The target was a polymerase beta nucleotidyltransferase domain-containing protein from unclassified Spirochaetota.

Target sequence: MITKNEIKQKLREHSPLLKQYHVRRIGIFGSFVNGMQNEKSDIDLLVDFSDTITLFDYVHLADSITSFMNKNVDLIDVDGIRPVIKDHILNEVEWIEGL

Starting nanobody, numbered sequentially: QVQLQESGGGLVQAGGSLTLSCAVSGLTVSTHAMGWFRQAPGKEREFVAAIARLGGRTYYTDSVKGRFTISRDNAKNTVFLQMNSLKPEDTAVYYCAANPRGNVALVIKGSPDNYWGQGTQVTVSS

Structure prediction before any mutation:
């Protein structure tokens, strides 16, 4: 089962792809951060874009990340989070250093 | 055990409005990505609108932007599609969709793993 550190490493290795899609920050939250992940858990990623991206680009980015993770990712735009839960998610998220 | 039940379809004149509803059981609309697709006779099912989990950034196909609005009511576990300025080209069976993993990208691309409703017919007369 992929670990939190392996997820971080794969994101760093694909920094050029992330920058191509205007990703300013990307971080891990949810089960892989709190240790409650199982074999069926999706990888919860929080993304902060530096520019608008199209619907096509969003889906393509999610597919590309799923491909190099070899595991489904749930790519969440930080700008879309409900205010009532946003502080909790932001306190939990582990942003990837060295993109 | 997941069920999606669409309602609100019907016959409407061009320029009119309809609100579609999707009642959901077996999963929670606030923690899952939800969407609407449509299928006209002889055409492939096509993406219309989606709403992401966690407060719900919305996504729309270009032909409906500015006319359609996806929303949800978490208390009723229900997703809506408000359709304004309807055109004959909007005539289709409309399907509600949900991804069991909660992933909006999988809803948008029509993943085979999505749950689908039975559909509701929308007919727009000229």

All structures were modeled rather than measured, so every effect on binding should be read as a prediction.

## Design 1: positions 54, 57 and 108

The binder received L to T at position 54 and R to N at 57 in CDR2, and I to L at 108 in CDR3. L54 had packed against target F29, I76 and I85, R57 had formed a salt bridge with target D77, and I108 had rested on target L55 and V59. With these mutations in place, predicted binding was far weaker than for the starting nanobody, which remained the working design. No reliable pose emerged, and the three effects could not be separated.

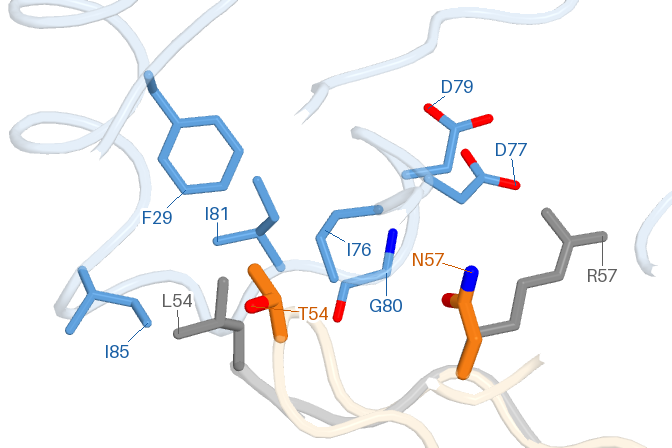
L54T and R57N near target F29, I76 and D77, with old side chains gray, new ones orange and target residues blue. In every panel, a dashed line is a polar contact in that particular model; the description keeps to bonds found in a majority of the models.

## Design 2: position 102

G to S at position 102 altered a CDR3 residue that only grazed target D74. The model expected binding to fall sharply, and the mutation was dropped. The binder could not be placed with confidence, which so faint a contact did not explain.

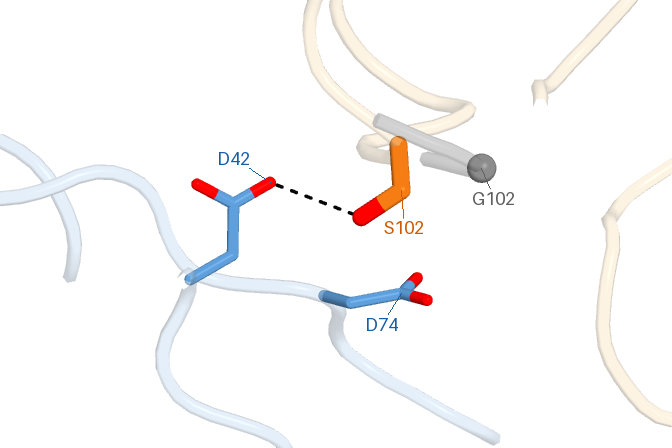
G102S near target D42 and D74.

## Design 3: positions 53, 54 and 103

The mutations were R to K at position 53, L to K at 54 and N to G at 103. R53 had formed salt bridges with target D44 and D74, L54 had made hydrophobic contacts, and N103 had hydrogen-bonded to the backbone of target V73. Given these changes, the model expected diminished binding, and none was kept. The pose shifted: K53 paired with target D42, K54 paired with D44, and binder R101 lost its bridge to D42. The new ion pairs apparently did not compensate for the lost contacts, including the N103 hydrogen bond.

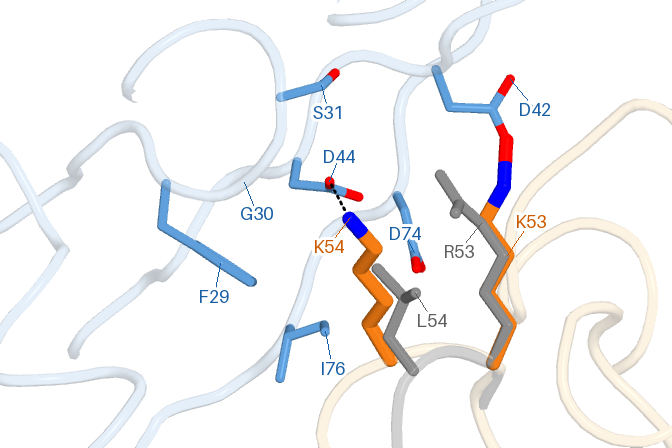
L54K and R53K near target F29, D42, D44 and D74.

## Design 4: positions 101, 102 and 108

CDR3 received R to K at position 101, G to L at 102 and I to D at 108. R101 had contacted target D42 and N72, G102 had brushed D74, and I108 had covered L55 and V59. Predicted binding was much weaker than for the working design, which stood. No dependable pose was found. A charge against hydrophobic residues was one possible cause.

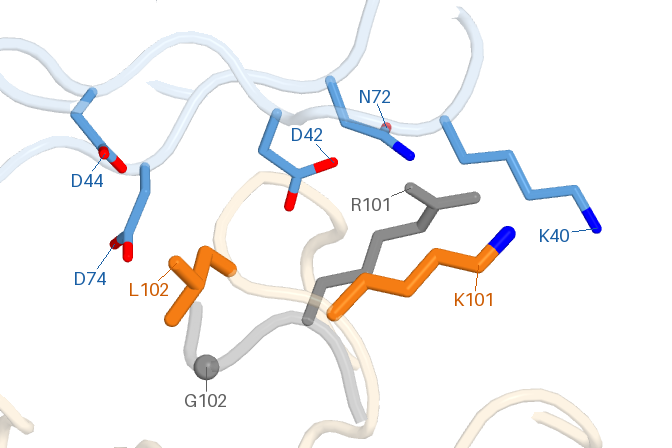
R101K and G102L near target D42, N72 and D74.

## Design 5: positions 55, 57 and 101

This design combined G to S at position 55, R to H at 57 and R to F at 101. G55 had skimmed target G80, I81 and R82, while the arginines had paired with target D77 and D42. The model expected binding to drop steeply, and the set was discarded. The pose was uncertain. Removing two positive charges from an acidic surface may have contributed, although no mutation was isolated.

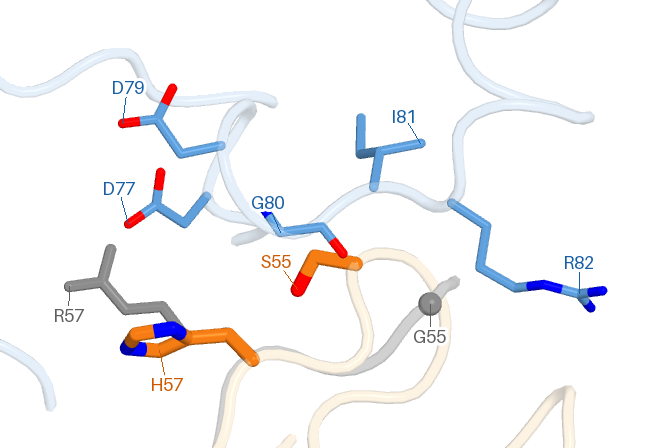
R57H and G55S near target D77, G80 and I81.

## Design 6: positions 31, 55 and 102

The mutations were T to D at position 31 in CDR1, G to F at 55 and G to S at 102. T31 had no steady target contact, and both glycines had only marginal ones. Given these changes, the model expected improved binding, and this became the working design.

F55 packed against target F29, I81, I85 and I89, whereas D31 made no steady contact and S102 remained peripheral. Binder L54 lost its backbone hydrogen bond to target R82 and its contact with I85, and binder Y59 gained a hydrogen bond to target D77. An aromatic ring covering a hydrophobic patch was the most plausible source of the gain, but it was not tested alone.

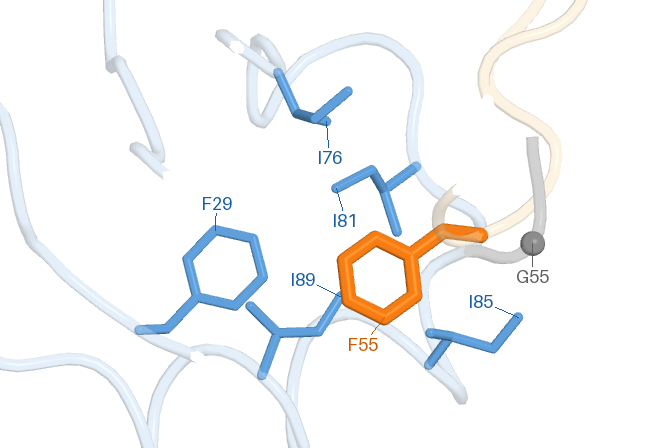
G55F near target F29, I81, I85 and I89.

## Design 7: position 103

N to Y at position 103 replaced the residue that hydrogen-bonded to the strand backbone at target V73. With tyrosine in place, predicted binding was far weaker than for the working design, so N103 stayed. Y103 bonded to target D42 and packed along N72, V73 and D74, but the backbone bond disappeared. A small, well-placed polar group seemed to matter more than added surface.

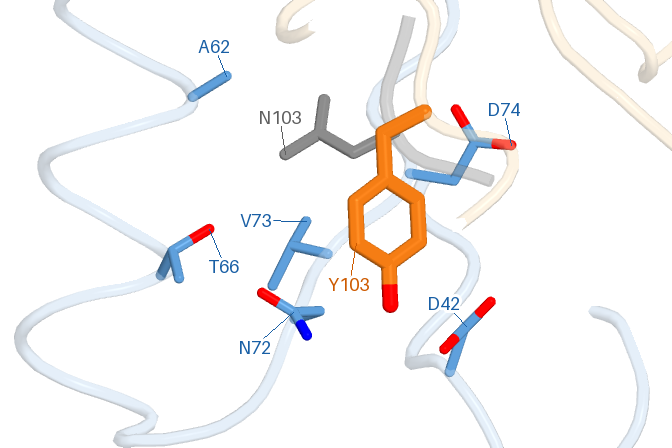
N103Y near target D42, N72, V73 and D74.

## Design 8: position 102

S to G at position 102 reverted a residue that lightly touched target D42, N72 and D74. The model expected binding to hold, and the working design retained serine. G102 grazed only D74, and binder Y59 lost its hydrogen bond to target D77. Serine therefore probably contributed little to design 6, and its penalty in design 2 appeared to depend on the surrounding sequence.

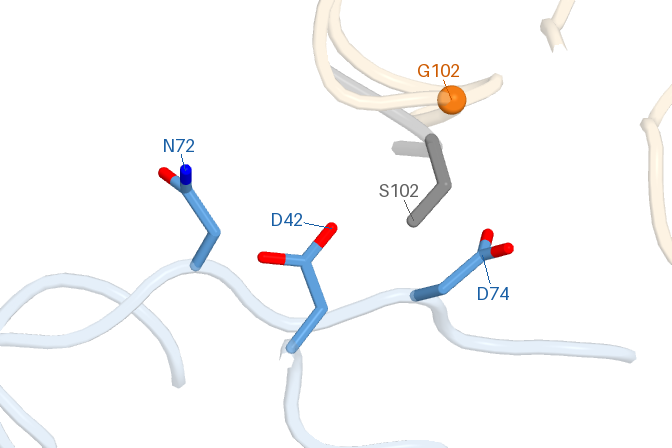
S102G near target D42, N72 and D74.

## Design 9: position 57

R to A at position 57 shortened a side chain that packed on target I76 and G80 and formed a salt bridge with D77. Given alanine, the model expected improved binding, and the mutation entered the working design. A57 still touched target G80, and binder T58 gained a backbone-to-backbone hydrogen bond with it. Binder Y59 now packed against target D77 and bonded to its backbone. Removing the long arginine may have let CDR2 settle closer, outweighing the lost ion pair.

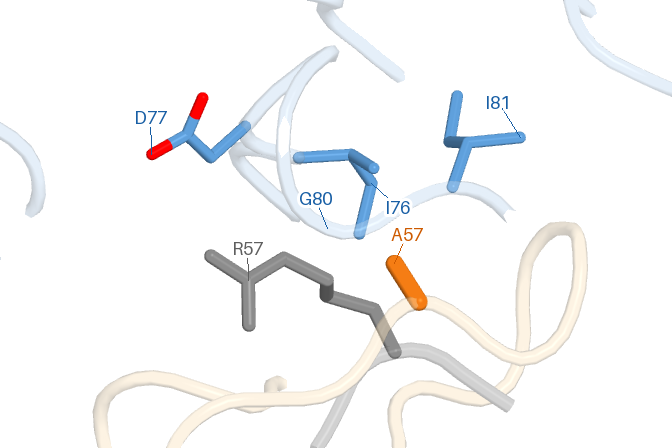
R57A near target I76, D77 and G80.

## Design 10: position 108

I to D at position 108 changed the residue resting on V59 in a target helix. With aspartate in place, predicted binding was much weaker than for the working design, and I108 was retained. The model found no convincing pose. A carboxylate facing valine would probably shed water without gaining a polar partner.

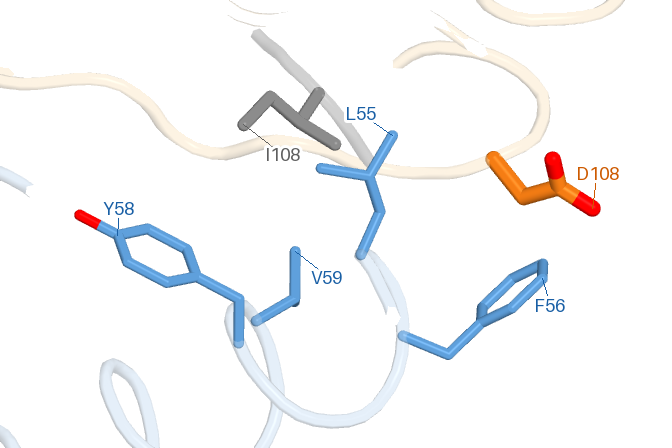
I108D near target L55, Y58 and V59.

## Design 11: position 103

N to W at position 103 replaced a side chain now hydrogen-bonded to both target N72 and the V73 backbone. The model expected binding to fall markedly, and the mutation was rejected. No trustworthy pose remained. Like tyrosine, tryptophan was probably too bulky to reproduce the bonding of asparagine.

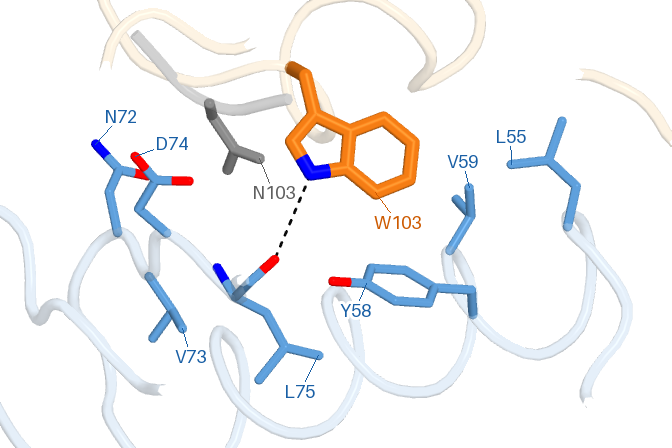
N103W near target N72, V73 and D74.

## Design 12: positions 54, 55 and 56

CDR2 received L to F at position 54, F to I at 55 and G to D at 56. L54 had packed on target D44 and I76, F55 had covered F29, I81 and I89, and G56 had brushed G80. The model expected greatly diminished binding, and the working design was unchanged. I55 still occupied the hydrophobic patch and D56 paired with target R82, but F54 barely reached I85. Lost packing at position 54 or lost glycine flexibility could have been responsible.

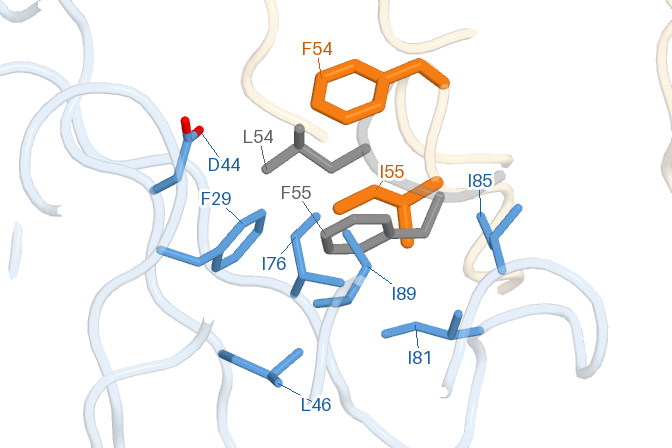
F55I and L54F near target F29, I76, I81 and I85.

## Design 13: position 53

R to N at position 53 removed the charge that paired with D44 on a target strand. With asparagine in place, predicted binding was far weaker than for the working design, so R53 stayed. N53 made only a glancing contact with target D74, suggesting that the lost salt bridge was important.

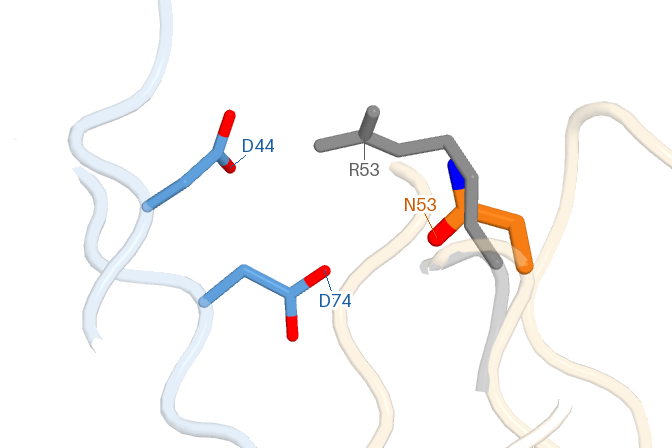
R53N near target D44 and D74.

## Design 14: position 53

R to K at position 53 placed a different cation at the residue paired with target D44. The model expected binding to fall sharply, and arginine was again retained. K53 formed no salt bridge and merely grazed target D74. Charge alone seemed insufficient, perhaps because the bridge required the reach and flat guanidinium group of arginine.

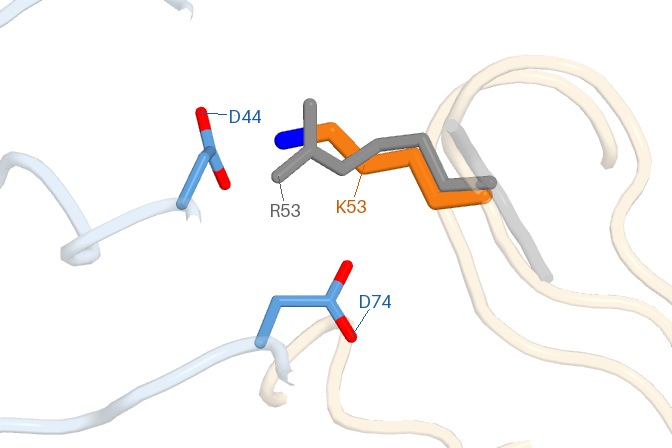
R53K near target D44 and D74.

## Design 15: positions 54, 58 and 102

The mutations were L to V at position 54, T to Q at 58 and S to V at 102. L54 had contacted target D44 and I76, T58 had bonded to G80, and S102 had skimmed D74. Given these changes, the model expected diminished binding, and none was adopted. Q58 kept the backbone bond, V54 touched target F29 and I76, and V102 packed on D42 and D74. Binder N103 lost its bond to target N72, possibly because its larger neighbor disturbed the loop.

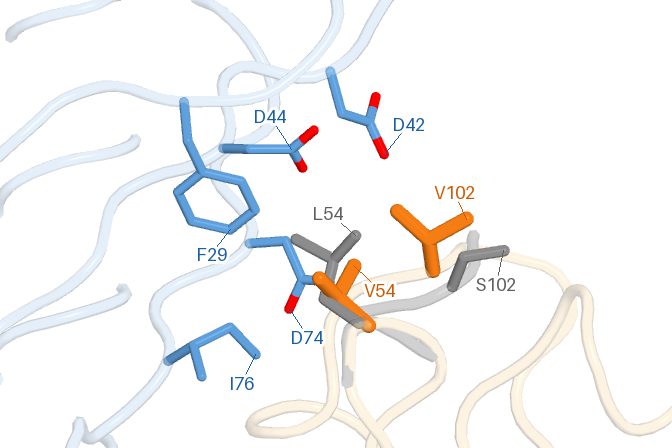
L54V and S102V near target F29, D42, D74 and I76.

## Design 16: positions 54, 102 and 105

This design carried L to H at position 54, S to T at 102 and A to K at 105. L54 had lain against target D44 and I76, S102 had grazed D74, and A105 had brushed V59 and A62. Predicted binding was much weaker than for the working design, which stood. H54 hydrogen-bonded to target D44, and K105 engaged target D63 and T66. These additions apparently failed to offset other costs, perhaps including the bond from binder N103 to target N72, which was again lost.

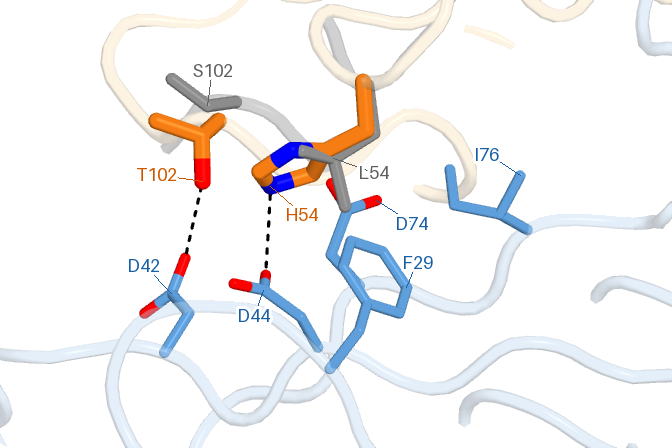
L54H and S102T near target D42, D44, D74 and I76.

## Design 17: positions 54, 55 and 57

The mutations were L to I at position 54, F to L at 55 and A to S at 57. The old residues had packed, respectively, on target D44 and I76, the hydrophobic patch around I81, and G80. The model expected binding to drop steeply, and the set was discarded. L55 still covered the patch, but I54 packed only on target F29. S57 bonded to the target G80 backbone while binder T58 lost its bond there, and binder Y59 stopped packing on target D77. Together, these modest changes appeared to unseat CDR2.

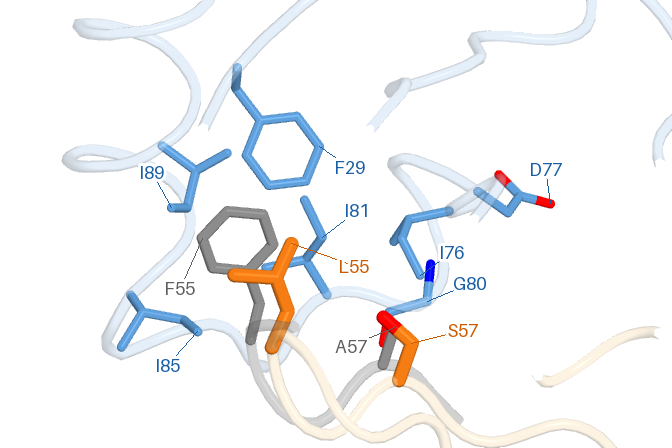
F55L and A57S near target F29, G80, I81 and I85.

## Design 18: position 108

I to E at position 108 put a longer acidic residue where isoleucine had packed on target V59. Given glutamate, the model expected greatly diminished binding, and I108 remained. The pose could not be established. As with aspartate, a negative charge probably suited this nonpolar surface poorly.

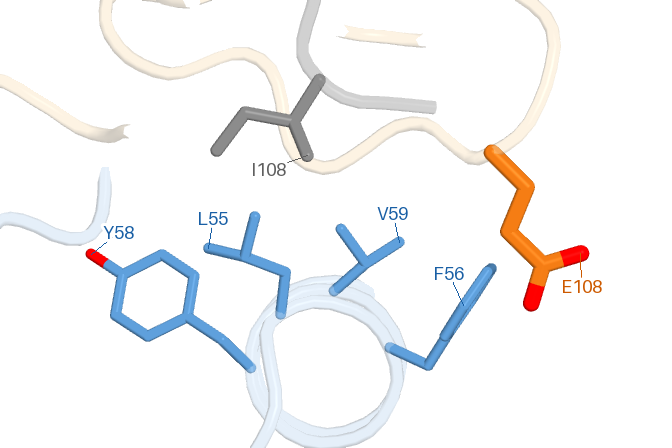
I108E near target L55, Y58 and V59.

## Design 19: position 104

V to I at position 104 enlarged a CDR3 residue whose backbone hydrogen-bonded to target D74. With isoleucine in place, predicted binding was stronger than for the working design, and the mutation was kept. I104 made the same backbone bond, so the contacts did not explain the gain.

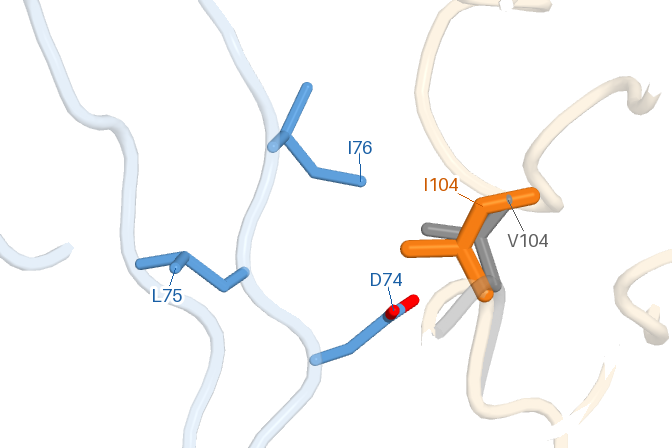
V104I near target D74, L75 and I76.

## Final design and target preferences

Design 19 was the best overall. It carried T to D at position 31, G to F at 55, R to A at 57, G to S at 102 and V to I at 104. Its modeled interface was confident, and its predicted binding was far stronger than that of the starting nanobody.

Final sequence: QVQLQESGGGLVQAGGSLTLSCAVSGLTVSDHAMGWFRQAPGKEREFVAAIARLFGATYYTDSVKGRFTISRDNAKNTVFLQMNSLKPEDTAVYYCAANPRSNIALVIKGSPDNYWGQGTQVTVSS

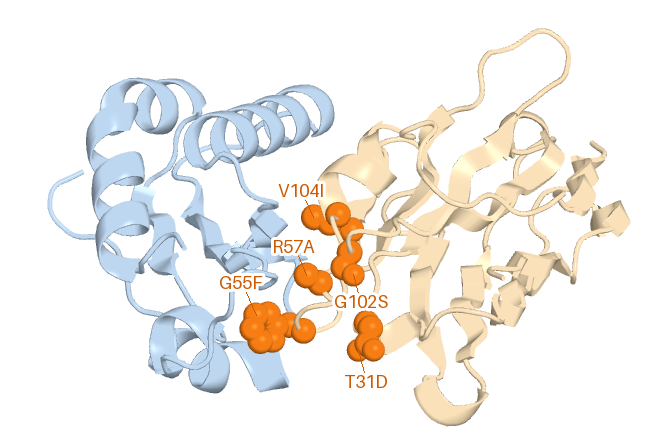
The final complex, with the target pale blue, the binder pale orange and side chains that differ from the start shown as orange spheres.

In CDR2, the predictions favored arginine at position 53 to pair with target D44, and a large hydrophobic residue at 55 to cover target F29, I81 and I89. Phenylalanine at 55 and leucine at 54 gave the best designs, although alternatives were only tried alongside other mutations. Alanine was preferred to arginine at 57, with binder T58 and Y59 bonding to the backbone at target G80 and D77.

In CDR3, the predictions favored asparagine at 103 to bond with target N72 and V73, isoleucine over valine at 104, and a hydrophobic residue at 108 against target V59. Binder K109 paired with target D63 and framework F47 packed on target L55, but neither was varied. The predictions argued against lysine or asparagine at 53, bulky aromatics at 103 and acidic residues at 108. Additional salt bridges did not rescue designs that disturbed the existing packing or hydrogen bonds.